Engineer: The target is a PDZ domain-containing protein from Ixodidae, possibly just one domain of it: MDGRMRVTVRRTKPVLGIAIEGGNNTSQQLPRIISIHDSGAASEAGGLQTGHVILEVQGVSTRRMSHGHVAKMIADAYYGSPGGVSLLVGQGPARPRRQSVMIVDD

The starting design is a 64-residue minibinder: MKKYEINYIEIIIVSPDSLLAEVELIDEDGERKNYELEFPYKDIDLDNFDEDDVIEKLKEILKQ

This is the structural model for those sequences.
Amino acid sequence: MDGRMRVTVRRTKPVLGIAIEGGNNTSQQLPRIISIHDSGAASEAGGLQTGHVILEVQGVSTRRMSHGHVAKMIADAYYGSPGGVSLLVGQGPARPRRQSVMIVDD
Amino acid sequence: MKKYEINYIEIIIVSPDSLLAEVELIDEDGERKNYELEFPYKDIDLDNFDEDDVIEKLKEILKQ
């Protein structure tokens, strides 16, 4: 019953195609995948799902990584070599509510 | 004062040089408004960047 899996997304397409939220500087401490674009390499490779928590990038734990650092590390790996990026993912809690309100004062 | 519902904010890994934020707002009339904001890595504080930065940038644009 190990919910973790390791997924490698090779650089087969110009766009990786994932959106992430969370990181050490946010209330969602571990980063999670919130969308996967159908036209990107991540969708083509398979294995990644909306809701997956990213536990490692390139073998490095995400526990100490801010949102921006996680995103950049993934981008550097994917765009930096044909081997792409390796992610260790696991099941996360139920998707948090995204809803918020923005007020713009005149 | 104008009020918007944020339908979504997606921070997308699209290039080696920047993050792209796609935002959809719903205004008081129920109309959907879509925005695309680029955040070059060299221009942001990677230690502290999150959705709040996207919201603040968008507020600046909406105030004009």
């Amino acid at each position: 019953m190990d919910g973790r899996m390791r997924v490698t997304v090779r650089r087969t397409k110009p766009v990786l195609g994932i959106a992430i939220e969370g990181g050490n500087n946010t209330s969602q401490q571990l980063p999670r995948i919130i969308s996967i674009h159908d036209s990107g390499a991540a969708s083509e490779a398979g294995g990644l799902q909306t809701g997956h928590v990213i536990l490692e990038v390139q073998g490095v734990s995400t526990r100490r990584m801010s949102h921006g650092h996680v995103a950049k590390m993934i981008a550097d790996a994917y765009y930096g070599s044909p081997g792409g990026v390796s992610l260790l993912v696991g099941q996360g809690p139920a998707r948090p509510r995204r809803q918020s309100v923005m007020i713009v004062d005149d | 004062m104008k009020k918007y519902e944020i339908n979504y904010i997606e921070i997308i890994i699209v290039s080696p040089d920047s993050l792209l934020a796609e935002v959809e707002l719903i205004d008081e009339d129920g109309e959907r408004k879509n925005y695309e904001l680029e955040f070059p890595y060299k221009d942001i504080d990677l230690d502290n960047f999150d959705e709040d930065d996207v919201i603040e940038k968008l507020k600046e644009i909406l105030k004009q």

How does it sit?

Analyst: The binder's first strand pairs with the target's strand at Ile18 and Ile20, and binder Ile13 reaches between that strand and the helix carrying Ala71, Ile74 and Ala75. Binder loop residues from Tyr41 to Phe49 cover the near end of that helix. The target's tail, around Met102, runs along the binder's N-terminus and helix. All structures and effects here are computed, not measured, with each outcome coming from a comparison of predicted interface scores.

Engineer: What does Ile11Glu/Pro16Ile do?

Analyst: It is far inferior to the starting design by the score. Binder Ile11 pairs its backbone with target Ile20 and rests on His67, while Pro16 lies against target Tyr79. The variant has no reliable pose. A charge in place of a packed hydrophobic side chain may be costly, but the two mutations cannot be separated.

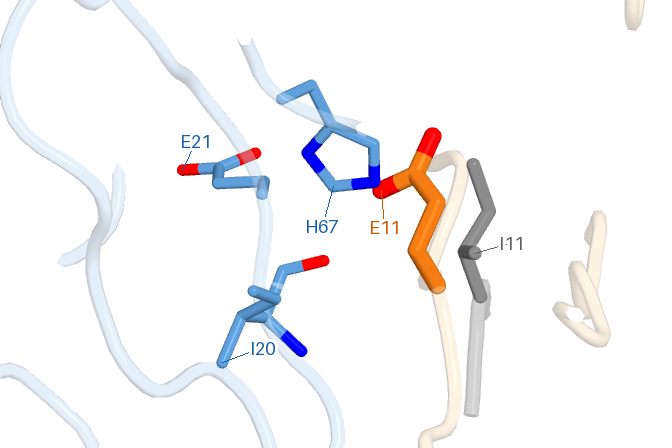
Ile11Glu near target Ile20, Glu21 and His67, with the old side chain gray, the new one orange and target residues blue. The close-ups each come from a single predicted structure, whose polar contacts are dashed; a bond that most other predictions lack is treated as absent in the text.

Engineer: And Tyr8Gln/Glu10Lys?

Analyst: The calculation disfavors it. In the parent, Tyr8 only grazes target Arg98, whereas Glu10 packs on Ile34 and hydrogen-bonds to Ser35. The variant cannot be placed confidently, so it is unclear whether the lost ring or the reversed charge matters.

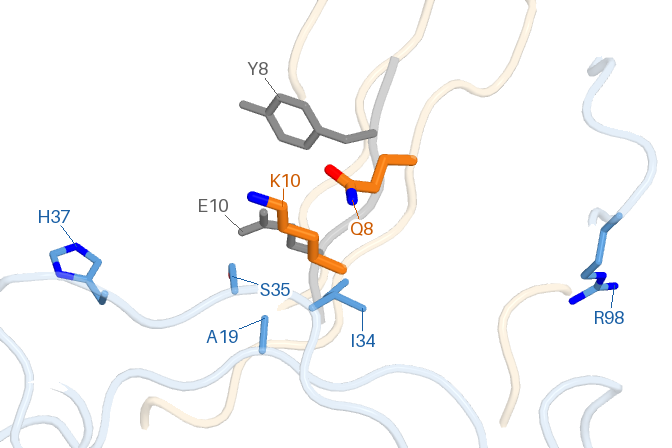
Tyr8Gln/Glu10Lys with target Ile34, Ser35, His37 and Arg98.

Engineer: How does Asp47Met/Phe49Glu fare?

Analyst: By the score it is greatly inferior. The parent's Asp47 hydrogen-bonds to target His69, and Phe49 packs on His67 while its backbone bonds to Asn25. No dependable pose emerges. Swapping polar and nonpolar character at both sites plausibly spoils the loop's fit.

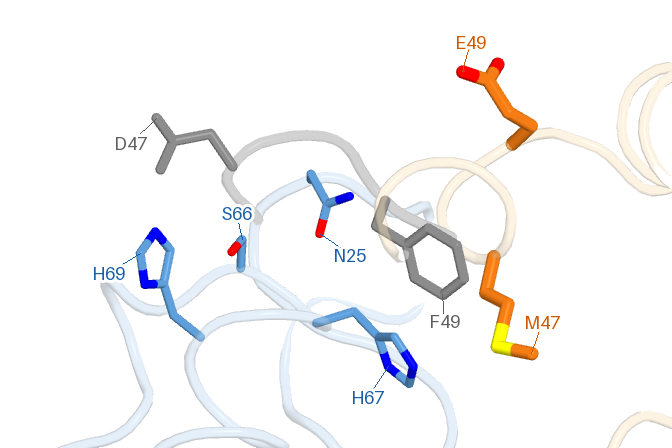
Asp47Met/Phe49Glu overlaid on the parent's pose, with target Asn25, Ser66, His67 and His69.

Engineer: What about Met1Pro/Glu10Gln?

Analyst: That pair is strongly disfavored by the calculation. Binder Met1 touches target Ile103 and makes a backbone hydrogen bond to Asp106. Proline restricts that backbone, and glutamine removes the charge beside target Ser35. With the pose uncertain, either could be responsible.

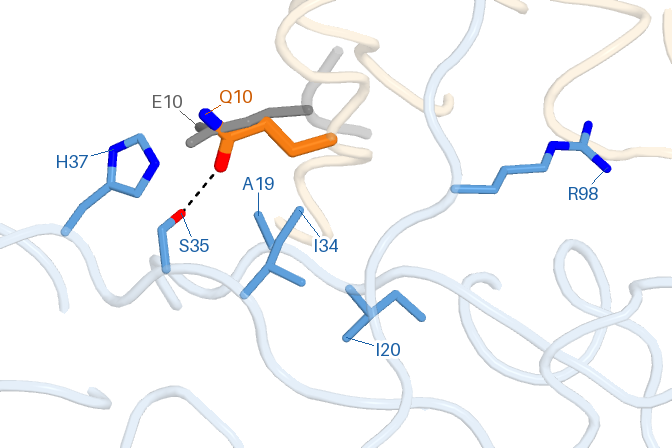
Glu10Gln with target Ile34, Ser35, His37 and Arg98.

Engineer: What happens with Met1Ser/Tyr41Phe?

Analyst: It is far superior by the score and becomes the parent. Ser1 merely brushes the target's tail. Tyr41 packed on target Lys72, while Phe41 also reaches Ala71 and Ala75. Elsewhere, binder Glu10 gains a hydrogen bond to His37, and Ile13 meets target Leu16. Dropping the hydroxyl may let the ring settle on the helix's nonpolar face, though neither mutation is tested alone.

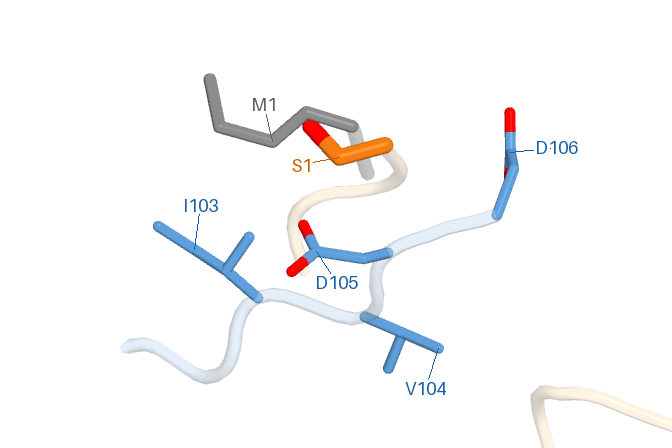
Met1Ser beside target Ile103, Val104, Asp105 and Asp106.

Engineer: How does Ile12Val/Ile13Val compare?

Analyst: The calculation disfavors it heavily. The parent's Ile12 leans on target His37, and Ile13 sits among Leu16, Ile18, Ala71, Ile74 and Ala75. Each valine is one carbon smaller, and the pose becomes unreliable. An underfilled groove is a reasonable guess, without singling out either position.

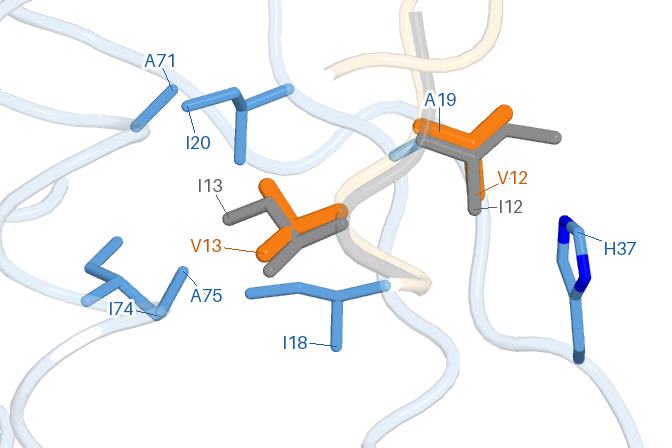
Ile12Val/Ile13Val with target Ile18, Ile20, His37, Ala71, Ile74 and Ala75.

Engineer: And Asp47Val alone?

Analyst: It is inferior by the score. Valine touches target His69 but cannot keep aspartate's hydrogen bond. The bonds from binder Asn48 to target Asn25 and from Glu10 to His37 also go, although Ile12 gains packing on Ala19. This suggests that His69 is better served by a polar partner.

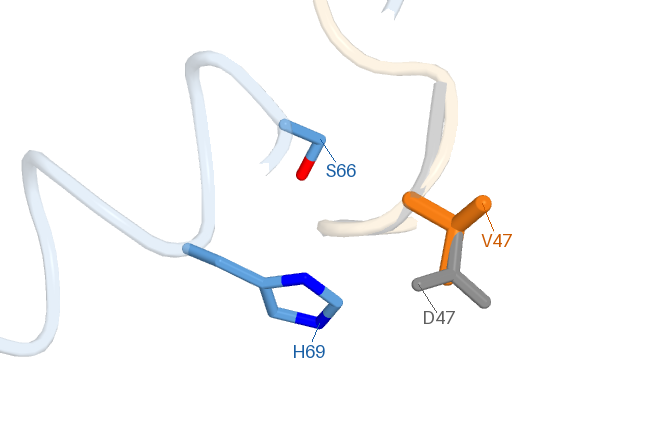
Asp47Val next to target Ser66 and His69.

Engineer: What does Pro16Arg do?

Analyst: The calculation favors it, so it is carried forward. Proline lay against target Tyr79, whereas arginine forms a salt bridge with Asp76. Binder Ile13 trades target Leu16 for Ile20 and gains a backbone bond to Tyr79, as Ser15 loses one. Both the charge pairing and the reseated strand may contribute.

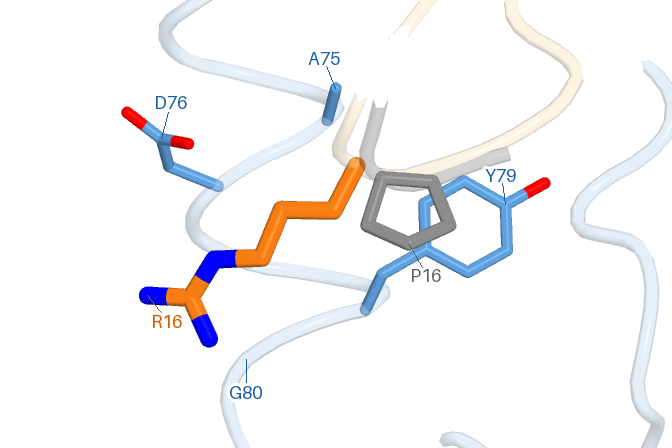
Pro16Arg with target Ala75, Asp76, Tyr79 and Gly80.

Engineer: How about Glu10Gln/Ile13Asn?

Analyst: This variant is much inferior by the score. It alters Glu10, the partner of target Ser35, and puts a polar amide where Ile13 fills the hydrophobic groove. No trustworthy pose results. Burying asparagine is probably expensive, but Glu10Gln also appears in an earlier disfavored pair and may share the blame.

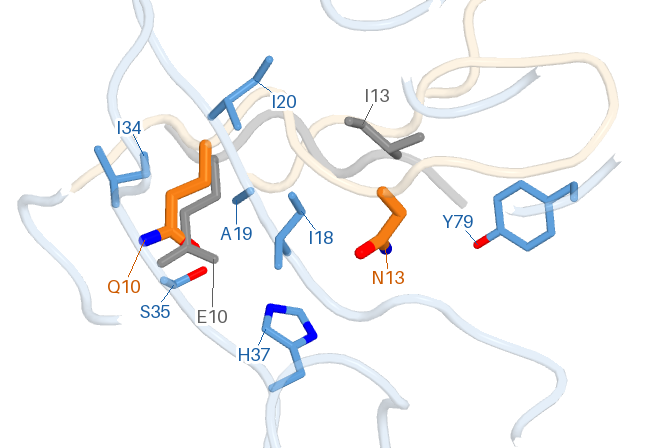
Glu10Gln/Ile13Asn overlaid on the parent's pose, with target Ile18, Ile20, Ile34, Ser35 and Tyr79.

Engineer: What comes of Glu10Lys/Ile12Trp?

Analyst: It is strongly favored by the calculation and is the new parent. Ile12 packed only on target His37, while tryptophan spreads over Gly17, Ile18, Ala19, Ser35, Ile36 and His37. Lys10 gives up the hydrogen bond to Ser35 but lies against it and Ile34. The broad ring looks like the main gain, although the pair does not isolate it. Glu10Lys, disfavored alongside Tyr8Gln, is at least tolerated here.

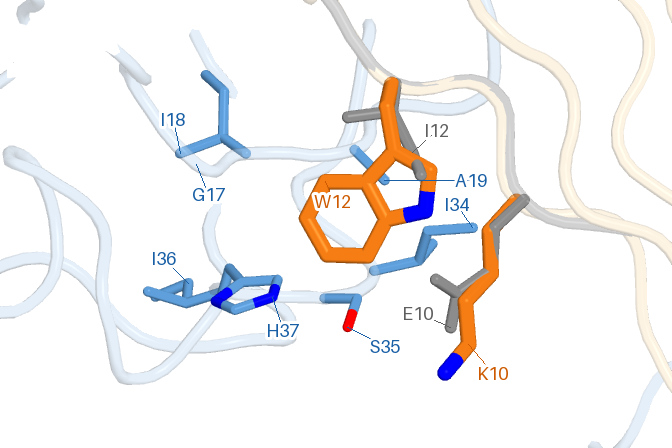
Glu10Lys/Ile12Trp with target Gly17, Ala19, Ile34, Ser35 and His37.

Engineer: What about Lys59Tyr, in the binder's helix?

Analyst: The score is essentially unchanged, and the parent stays. Lysine hardly reaches target Ile103, while tyrosine packs on Met102 and Val104. Binder Leu62 also gains contact with Met102, but Tyr4 and Leu25 lose theirs, so the packing seems merely redistributed.

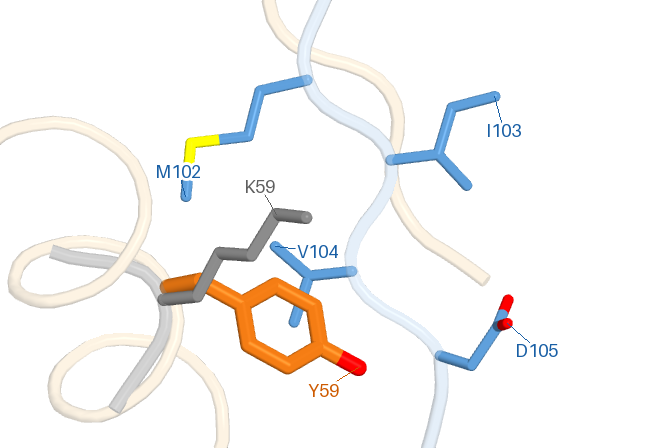
Lys59Tyr with target Met102, Ile103, Val104 and Asp105.

Engineer: And Asn48Asp/Lys59Phe?

Analyst: The calculation has no real preference, so neither mutation is kept. Phe59 reaches target Met102 and Val104, and binder Tyr4 again loses Met102. Asp48 only skims target Asn25, where asparagine made a backbone hydrogen bond. An aromatic at binder position 59 again appears to exchange one contact for another.

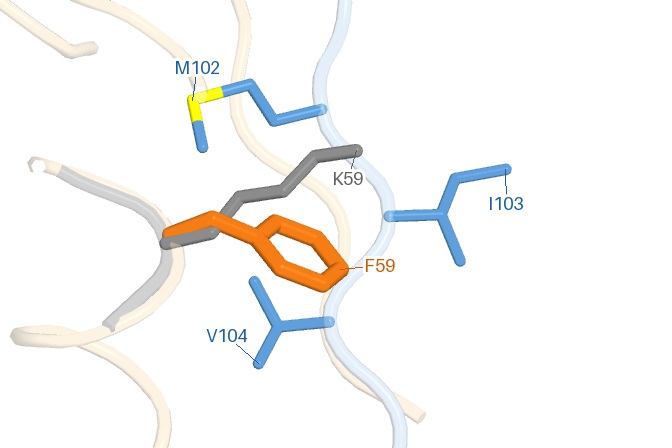
Lys59Phe with target Met102, Ile103 and Val104.

Engineer: How does Val14Tyr/Lys63Arg do?

Analyst: It scores level with the parent, which is retained. Binder residue 14 bonds to target Tyr79 through its backbone with either side chain, and Arg63, like lysine, barely meets the tail. Binder Arg16 trades its Asp76 salt bridge for packing on Tyr79, Ile13 regains target Leu16, and Leu19 leaves Ala71. That salt bridge therefore seems replaceable.

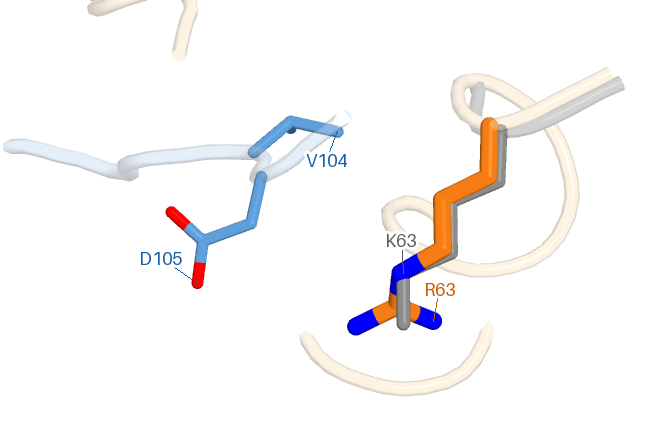
Lys63Arg near target Val104 and Asp105.

Engineer: What is the effect of Phe41Met/Leu46Gly?

Analyst: It is disfavored by the calculation. Met41 keeps target Lys72 but loses Ala71 and Ala75. Gly46 retains the backbone bond to Ser66 without leucine's packing on Gly68, His69 and Lys72, and binder Asp47 loses its bond to His69. Both mutations uncover the target's helix, which probably explains the decline.

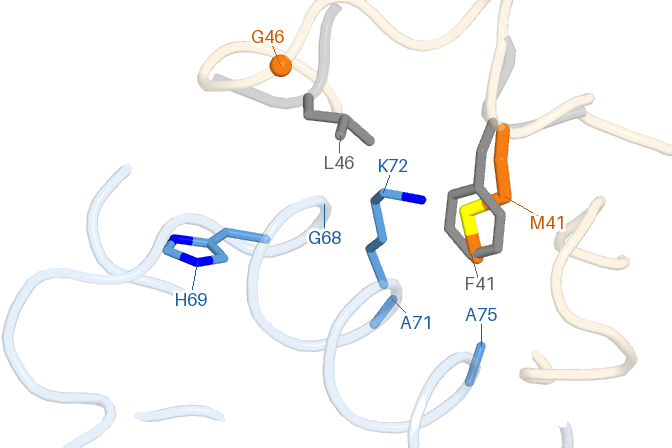
Phe41Met/Leu46Gly with target Gly68, His69, Ala71, Lys72 and Ala75.

Engineer: And Trp12Leu/Lys63Arg?

Analyst: By the score, this one is far inferior. Leucine touches only target Ala19 out of the whole patch that tryptophan covered, while Arg63 remains peripheral. Since Lys63Arg was part of a neutral pair, the loss of the ring is the likely cause.

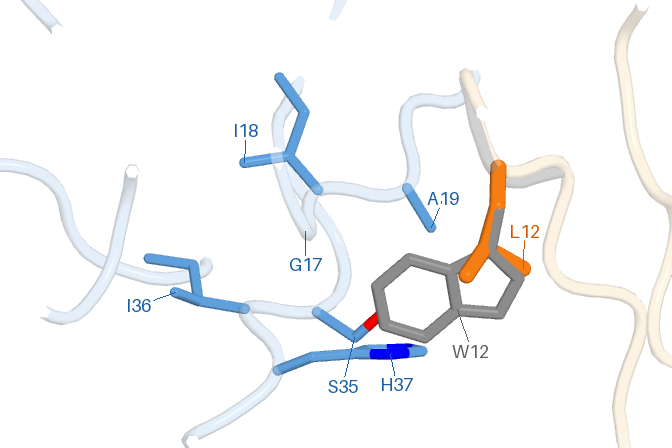
Trp12Leu with target Gly17, Ile18, Ala19, Ser35, Ile36 and His37.

Engineer: What does Ile9Leu do?

Analyst: It is neither favored nor disfavored, and is not adopted. Isoleucine grazes target Ile34 and Arg98, and leucine grazes just Ile34. Binder Lys63 picks up packing on Val104. With so little contact at position 9, a similar side chain would be expected to change little.

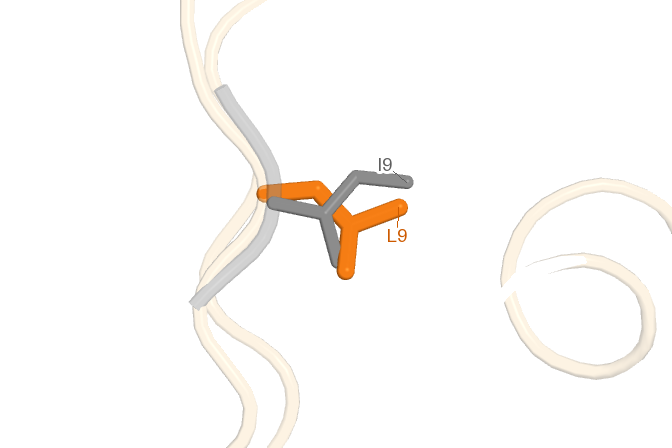
Ile9Leu, with no target residue close enough to be drawn.

Engineer: How does Trp12Phe compare?

Analyst: The calculation disfavors it. Phenylalanine still covers target Gly17, Ile18, Ala19 and Ser35 but misses Ile36 and His37, and binder Ile13 loses its packing on Ile18. This single mutation shows that tryptophan itself contributes to the prediction, apparently because its larger ring spans the whole patch.

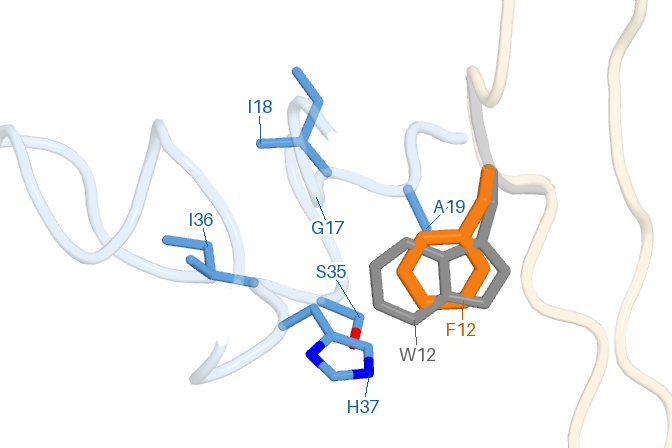
Trp12Phe with target Gly17, Ile18, Ala19, Ser35, Ile36 and His37.

Engineer: Which design is best overall?

Analyst: The one carrying Met1Ser/Glu10Lys/Ile12Trp/Pro16Arg/Tyr41Phe. It is far superior to the start by the score, and its interface is predicted with confidence. Its sequence is: SKKYEINYIKIWIVSRDSLLAEVELIDEDGERKNYELEFPFKDIDLDNFDEDDVIEKLKEILKQ

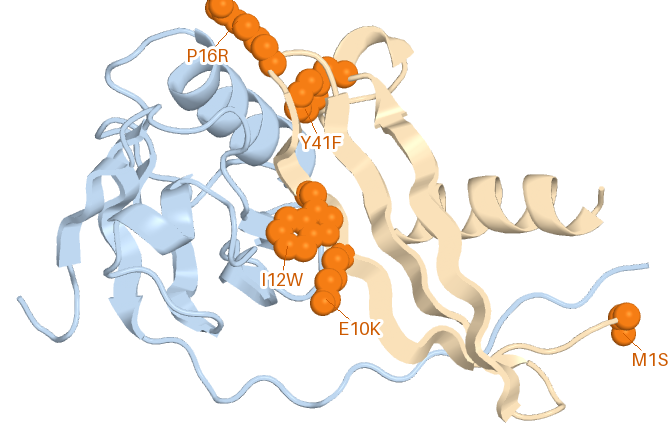
The final complex, with the target pale blue, the binder pale orange and the side chains that differ from the start as orange spheres.

Engineer: What does this target want from a binder?

Analyst: The predictions favor a strand paired with target Ile18 and Ile20, with tryptophan at binder position 12 reaching from Gly17 to His37 and isoleucine at 13 filling the groove. Along the target's helix they favor nonpolar cover from binder Phe41 and Leu46, a hydrogen-bonding Asp47 beside His69, and Arg16 near Asp76 and Tyr79.

They argue against smaller side chains at binder position 12 and valine at 47. On evidence from paired mutations only, they also discourage shrinking Ile13 or making it polar, putting acids at 11 or 49, and stripping the packing at 41 and 46. The target's tail is held by backbone pairing and packing around Met102, and the substitutions tried at binder positions 9, 14, 48, 59 and 63 bring no predicted gain.